The target is a Tat pathway signal sequence domain protein from Hyphomicrobiaceae, possibly just one domain of it. The site lies almost entirely on β-strands, where hydrophobic side chains sit among charged ones. All structures and binding effects described here are inferred by computation, and none has been observed experimentally.

Target sequence: MLLLGLGTAVAEEGNIAIELNKLEAHDKDCRAYFVIDNKNDNSYETLKLDIVLFRPDGVIGQRFAVELAPLKAKKRTVKLFDVAGTACDEVGSFLINEVLECKADSGEVSDCLQDISVSSRTDNQLTK

Starting binder, a 122-residue nanobody: QVQLAESGGGLVQAGGSLRLSCAASGRTFSSYVMGWFRQAPGKERDFVAGISQFGDETYYADSVKGRFTITRDNYKNTLYLQMDSLKPEDTAVYYCKGVLPFRPPGVPPGVWGQGTLVTVSS

In silico complex, binder last:
Amino acid sequence: MLLLGLGTAVAEEGNIAIELNKLEAHDKDCRAYFVIDNKNDNSYETLKLDIVLFRPDGVIGQRFAVELAPLKAKKRTVKLFDVAGTACDEVGSFLINEVLECKADSGEVSDCLQDISVSSRTDNQLTK
Amino acid sequence: QVQLAESGGGLVQAGGSLRLSCAASGRTFSSYVMGWFRQAPGKERDFVAGISQFGDETYYADSVKGRFTITRDNYKNTLYLQMDSLKPEDTAVYYCKGVLPFRPPGVPPGVWGQGTLVTVSS
């Protein structure tokens, strides 16, 4: 017989879902489309990420500090970024290496990386 | 987008030191690769020093290596240039520049400050 029995049956995905939706050539740059679904009741005033770009051969190419906020509570938001001087065929994958700063309307949040889930609709991976 | 304002320039004797500051507006400073450039009268604007968004990589023109140190404080949104062992050849208007390597559409790829004059007397 289960003691509490019950909460352990549910594995939580993170409540900040970040999807790499599309890579699109733009002049000499690669435009990355991110769909961010904030499923939390909190809005986020700051969500700064340390993002590492890997080349297709798996070697680290570039590292970026990126601000994804503002993110409204219970809302999907599209954020676009151009990777300067980089063609889309030079992009292998993206890694969310760390959360540099996370601040909700309720104050600082210390475990935002745990609350982030990642996915990709492209051949290029987005991981954490 | 960020706006940049330099300060700390002035007149100093050869062998002296100055620290330049570049204050950035807004909360996106940490996303910028930052640098210092200088322009002497009648000359091109030359690279002096650069620093990555995280502060862990720095780059220097040969003419200033060992004498100048670039740093940044992402909490205070400020870029610094410590200039030691100054020479009359260092006399120039010094500009800070920010470049976004991961750039939202519609934001300019780079931004310049207005400059601060450094004069090194012999």

Numbering is sequential along each chain, with no antibody scheme applied. Each mutant is made from, and compared with, the best design so far, called the incumbent.

## Mutant 1

With S30→T in CDR1 and F102→M in CDR3, the binder scores below the starting design. T30 loses the serine's hydrogen bond to target K48. The binder's F102 lies against a hydrophobic patch of target F34, F64, V66, F81, V83 and F94, and the slimmer methionine no longer reaches V83 or F94. Either loss could be responsible, and neither mutation is kept.

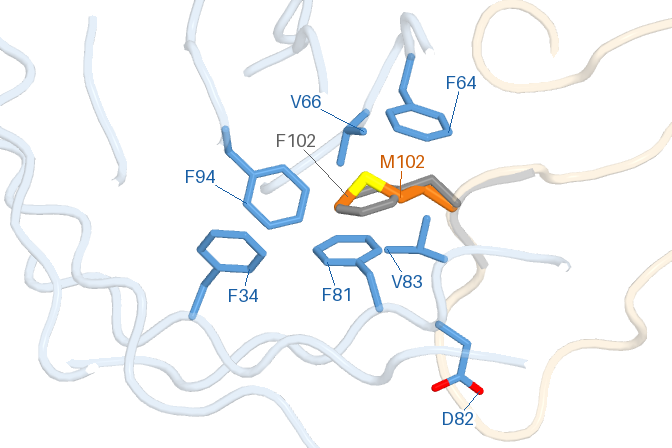
F102→M among target F34, F64, V66 and F81, with the old side chain gray, the new one orange and target residues blue. In every panel, a dashed line is a polar contact in that particular model; the text follows the consensus of the predictions, so the two can differ.

## Mutant 2

P105→T in CDR3 is predicted to be advantageous. Threonine rests on target R31 and L80, as proline does, and adds a backbone-to-backbone hydrogen bond with L80. Proline has no amide hydrogen to donate, so replacing it probably lets the loop pair with the target strand. This becomes the incumbent.

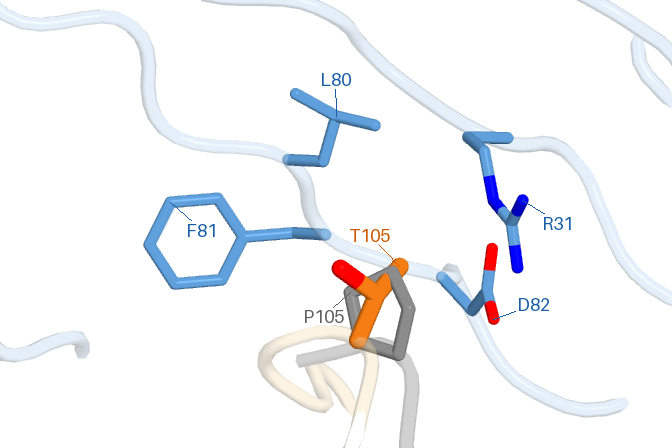
P105→T beside target R31, L80 and F81.

## Mutant 3

S31→L and V33→I in CDR1, with L100→N and V107→T in CDR3, come out ahead in the prediction. At binder position 31, a hydrogen bond to the backbone of target A65 gives way to packing against A65, V66 and E67. The other new side chains make no lasting target contact. Elsewhere, binder T105 gains contact with target F81, and binder Q53 loses its bond to the target R63 backbone. The credit cannot be assigned from this mutant, and all four mutations carry forward.

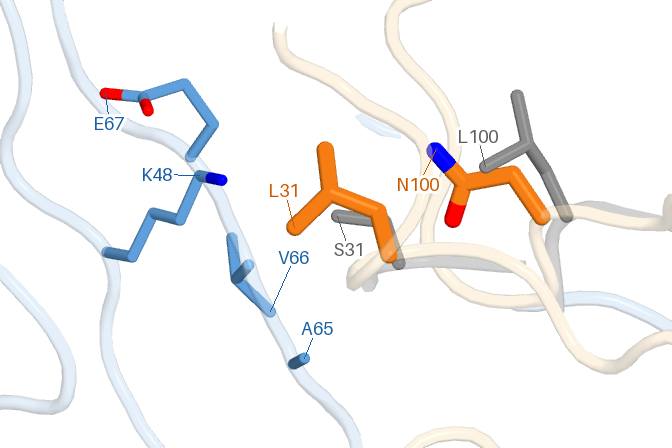
S31→L and L100→N, shown with target K48, A65, V66 and E67.

## Mutant 4

R103→Y in CDR3 is expected to hurt. The arginine forms salt bridges with target D29 and D82. Tyrosine keeps the backbone bond to D82, hydrogen-bonds to D29 and touches A84, while binder T105 picks up hydrogen bonds. These apparently do not replace a positive charge between two carboxylates, and R103 stays.

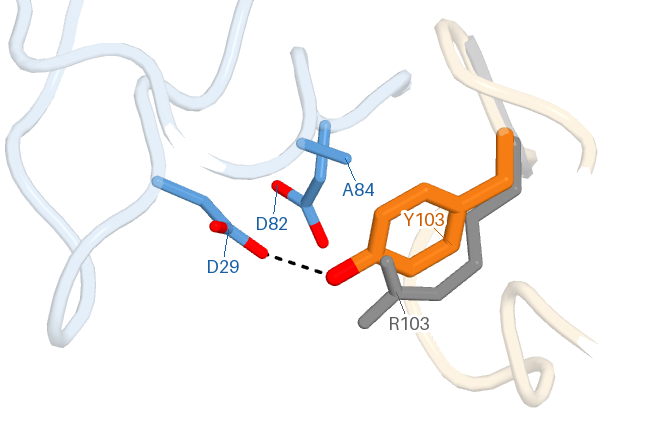
R103→Y near target D29, D82 and A84.

## Mutant 5

The combination of L31→F, F54→L, P101→Y and R103→Y scores far below the incumbent. No reliable pose emerges, so the new contacts are unknown. The set includes the already unfavorable Y103 and removes the ring of F54, in CDR2, which lies across target D50, R63, F64, A65 and L100.

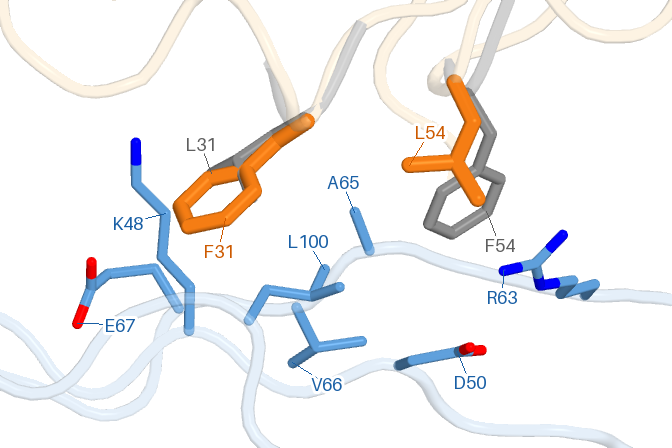
L31→F and F54→L laid onto the incumbent's pose, near target K48, D50, R63 and A65.

## Mutant 6

T105→A is predicted to be tolerated, with no real change. Alanine loses contact with target F81 but retains the packing on R31 and L80 and the backbone bond to L80. This suggests that the backbone matters more here than the threonine hydroxyl. The incumbent keeps T105.

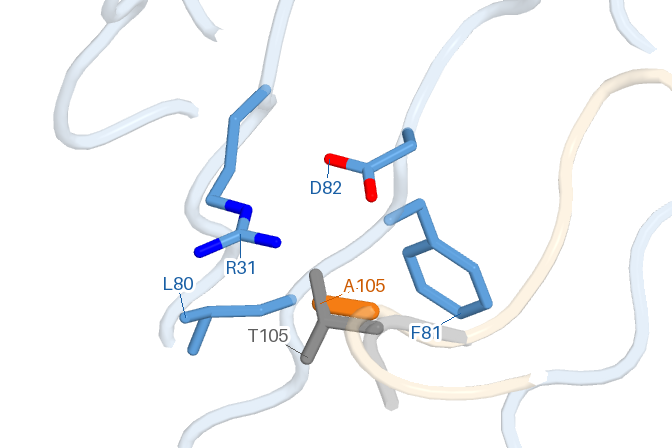
T105→A beside target R31, L80 and F81.

## Mutant 7

For R103→L, the predicted effect is strongly negative. This mutation alone leaves the binder without a dependable pose. Leucine offers target D29 and D82 neither charge nor side-chain hydrogen bonds, a likely reason why it fares worse than tyrosine.

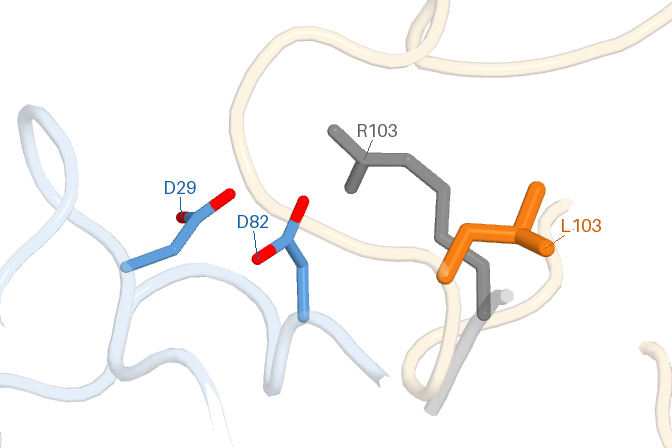
R103→L laid onto the incumbent's pose, by target D29 and D82.

## Mutant 8

F54→Y, P101→K, F102→Y and P104→L together are predicted to be very damaging. The model cannot place this binder with confidence. In the incumbent, P101 touches target F64 and P104 touches target F81, on either side of the binder's F102. Losing both prolines may loosen the loop, and Y102 would bring a hydroxyl to a nonpolar patch, but the causes cannot be separated.

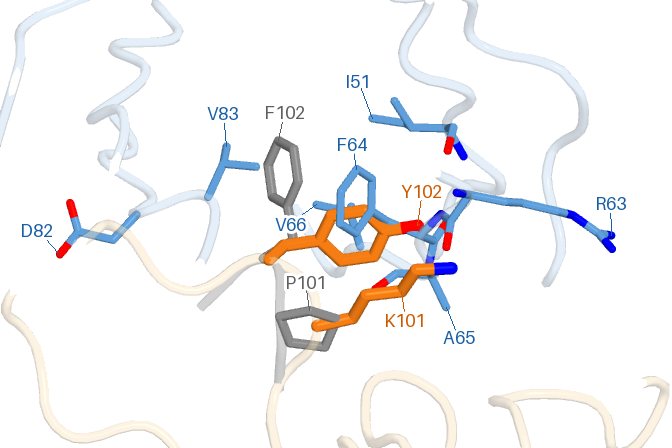
F102→Y and P101→K laid onto the incumbent's pose, near target F64, V66 and V83.

## Mutant 9

F102→R with P104→G comes out far behind in the prediction. The binding mode is unresolved. Arginine would put a charge in the target's hydrophobic patch, while glycine removes the side chain resting on target F81 and makes the loop more flexible. Both are plausible costs.

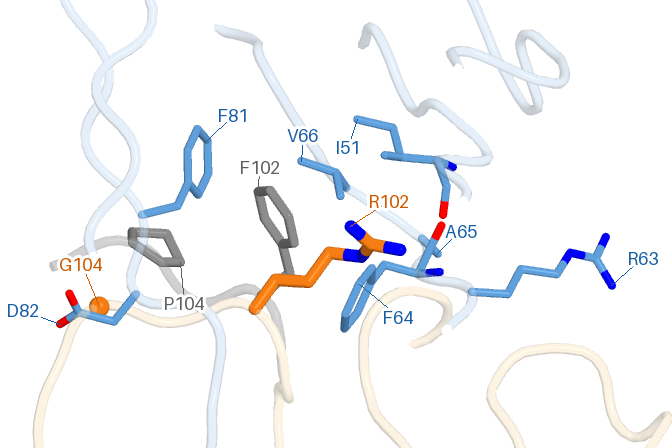
F102→R and P104→G laid onto the incumbent's pose, near target F64, V66 and F81.

## Mutant 10

The pair L31→I and F102→T scores far below the incumbent. I31 touches target K48 and E67 but leaves A65 and V66. The small, polar T102 reaches only target V66 and K79, giving up most of the hydrophobic patch, and binder R27 loses its bonds to target T46 and K48. The vacated patch is the likeliest cause, though neither mutation is isolated.

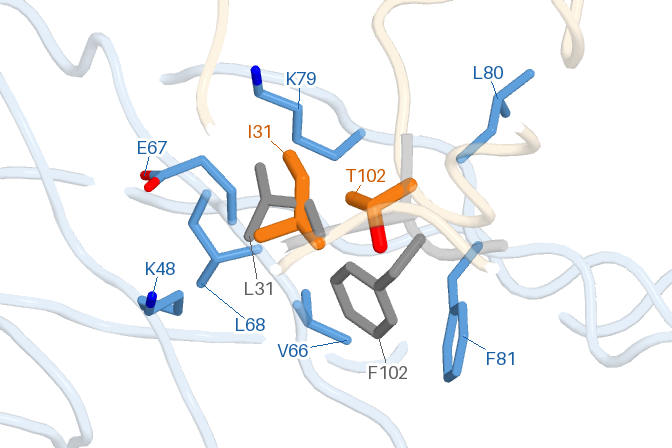
F102→T and L31→I near target K48, V66, E67 and K79, with the old binder laid onto the new pose.

## Mutant 11

R27→W, L31→N, D56→E and R103→G are expected to hurt badly. No trustworthy complex is predicted. In the incumbent, R27 in CDR1 hydrogen-bonds to target E45, T46 and K48, and D56 in CDR2 forms a salt bridge with target R63. Losing the binder's R103 might be enough to explain the result, so it says little about the other positions.

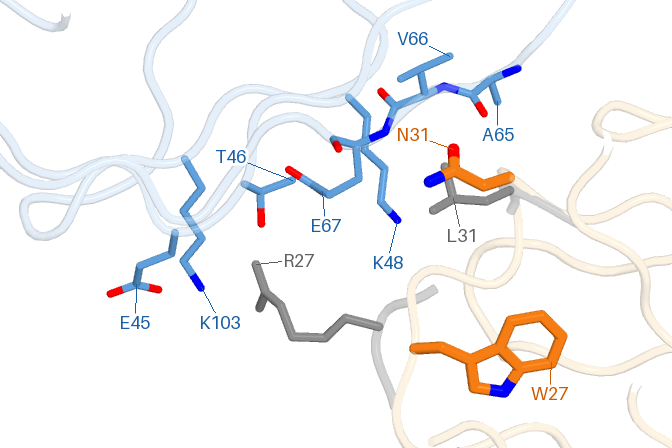
L31→N and R27→W laid onto the incumbent's pose, near target E45, T46, K48 and E67.

## Mutant 12

The predicted effect of R103→N is large and negative. Asparagine preserves the backbone bond to target D82 but loses the salt bridges and the packing against D82. Binder R27 also lets go of target T46. Polarity alone seems insufficient at 103, where the acidic pair appears to favor both length and positive charge.

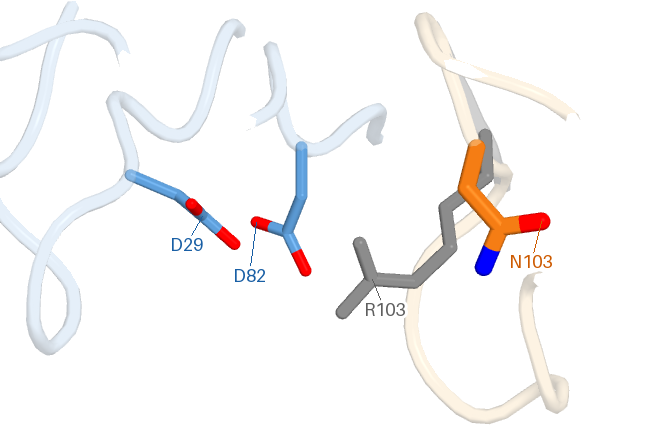
R103→N by target D29 and D82.

## Mutant 13

L31→S, a return to the starting residue, scores level with the incumbent. Leucine's packing on target A65, V66 and E67 is traded for a hydrogen bond to the A65 backbone. Binder Q53 regains its bond to target R63, and binder T28 touches target E67. The two arrangements seem interchangeable, so leucine alone is unlikely to explain the gain in mutant 3. L31 stays.

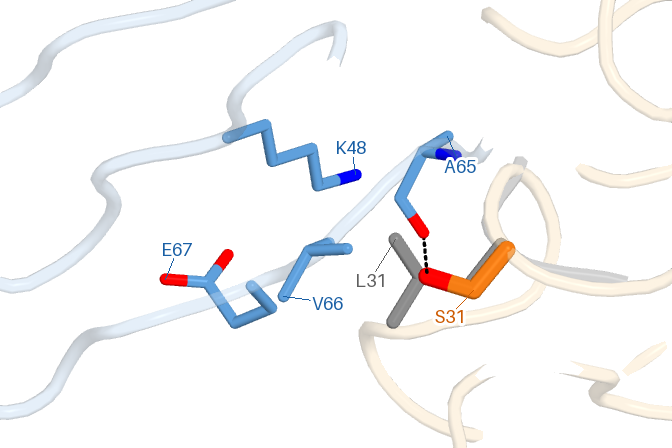
L31→S beside target A65, V66 and E67.

## Mutant 14

T105→S comes out about even in the prediction. Serine keeps the backbone pairing with target L80 and adds hydrogen bonds to R31, D82 and the backbone of L80 and F81. These bring no net gain, perhaps because they only replace bonds to water. T105 is retained.

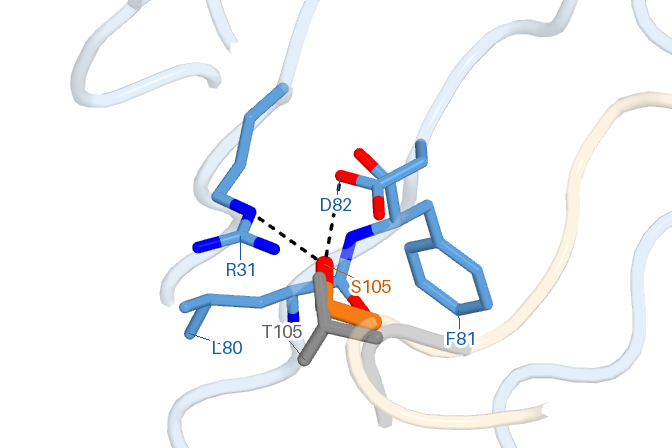
T105→S among target R31, L80, F81 and D82.

## Mutant 15

S52→N in CDR2 with P109→L in CDR3 is expected to help. Neither original residue holds a steady target contact. N52 makes none either, and L109 only grazes target A84. Binder R27 even loses its bond to target T46, and binder R103 its salt bridge to target D82, though the one to D29 remains. The contacts do not explain the gain. Both mutations join the incumbent.

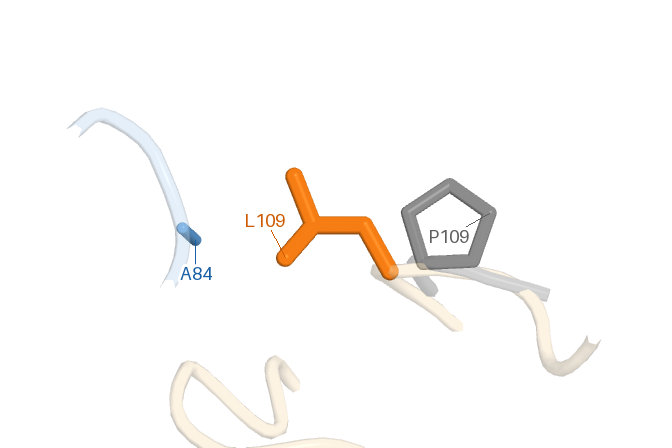
P109→L near target A84.

## Mutant 16

F54→Y, P101→L, P104→G and T105→D fall far behind the incumbent in the prediction. Y54 adds hydrogen bonds to target D50 and nearby backbone, L101 keeps the backbone bond to target A84, and D105 forms a salt bridge with target R31. However, G104 scarcely reaches target F81, the backbone pairing of binder 105 with target L80 disappears, and binder R27 ends up near the like charge of target K103. Losing hold of the L80–F81 strand may outweigh the new polar contacts.

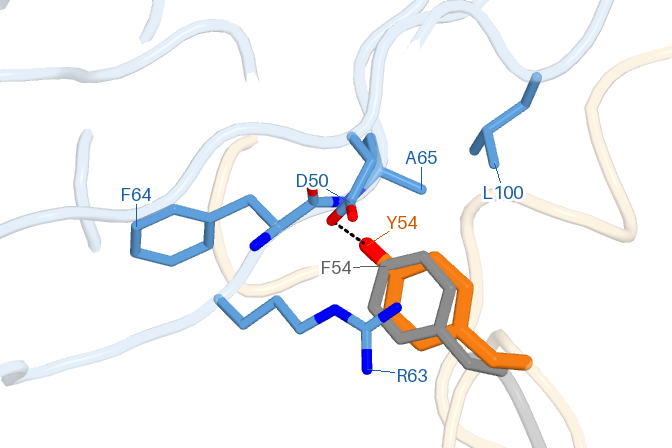
F54→Y among target D50, R63, F64, A65 and L100.

## Mutant 17

L31→V, F54→L, F102→Y and P104→V are predicted to be severely damaging. The pose is too uncertain to read contacts from. Both of the binder's interface phenylalanines change at once, along with the proline on target F81, so disrupted packing is a reasonable guess.

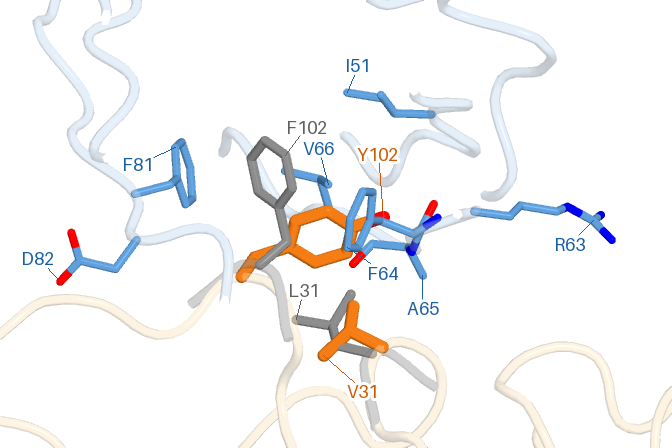
F102→Y and L31→V laid onto the incumbent's pose, near target F64, A65, V66 and F81.

## Mutant 18

With S30→T, F54→I, F102→P and R103→S, the binder scores far below the incumbent. No convincing placement is found. The mutant lacks both interface rings and the charge facing target D29. Proline at 102 could also distort the loop between its backbone bonds to target A84 and D82.

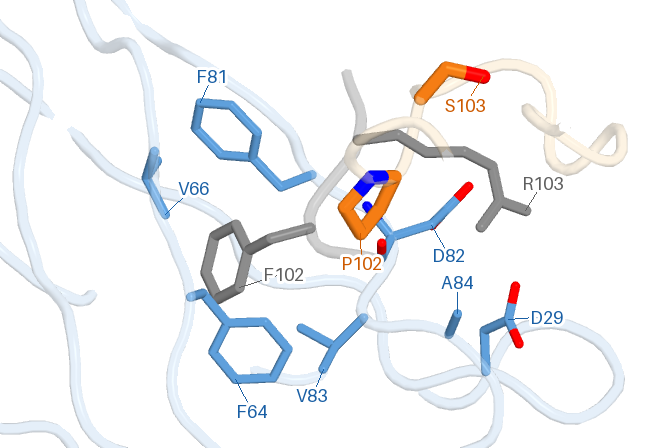
F102→P and R103→S laid onto the incumbent's pose, near target D29, F64, F81 and D82.

## What the target favors

The best design is mutant 15, which scores far above the start and has a confidently predicted interface. It carries S31→L, V33→I, S52→N, L100→N, P105→T, V107→T and P109→L.

Final sequence: QVQLAESGGGLVQAGGSLRLSCAASGRTFSLYIMGWFRQAPGKERDFVAGINQFGDETYYADSVKGRFTITRDNYKNTLYLQMDSLKPEDTAVYYCKGVNPFRPTGTPLGVWGQGTLVTVSS

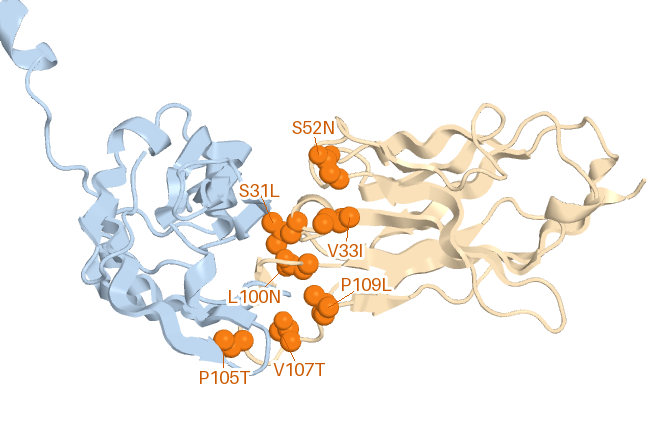
The final complex, with the target pale blue, the binder pale orange and side chains that differ from the start as orange spheres.

The predictions favor a CDR3 that pairs its backbone with target L80, D82 and A84. Binder position 103 prefers arginine, facing target D29 and D82, over tyrosine, leucine or asparagine. Position 102 appears to want phenylalanine on the hydrophobic patch around target F64, V66 and F81: every mutant replacing it falls behind, though all carry other mutations too. The same caveat applies to keeping the binder's P101 and P104. At binder 105, a small neutral residue with a free backbone NH is favored, and threonine, alanine and serine do about equally well.

Outside CDR3, the favored design keeps F54 across target R63–A65, D56 paired with target R63, and R27 and S30 bonded to target K48, although none of these is tested alone. Binder position 31 accepts leucine or serine.

The predictions argue against removing the charge at binder 103, putting small or polar side chains on the hydrophobic patch, and giving up the backbone pairing with target L80. Extra hydrogen bonds or salt bridges do not in themselves bring a predicted gain.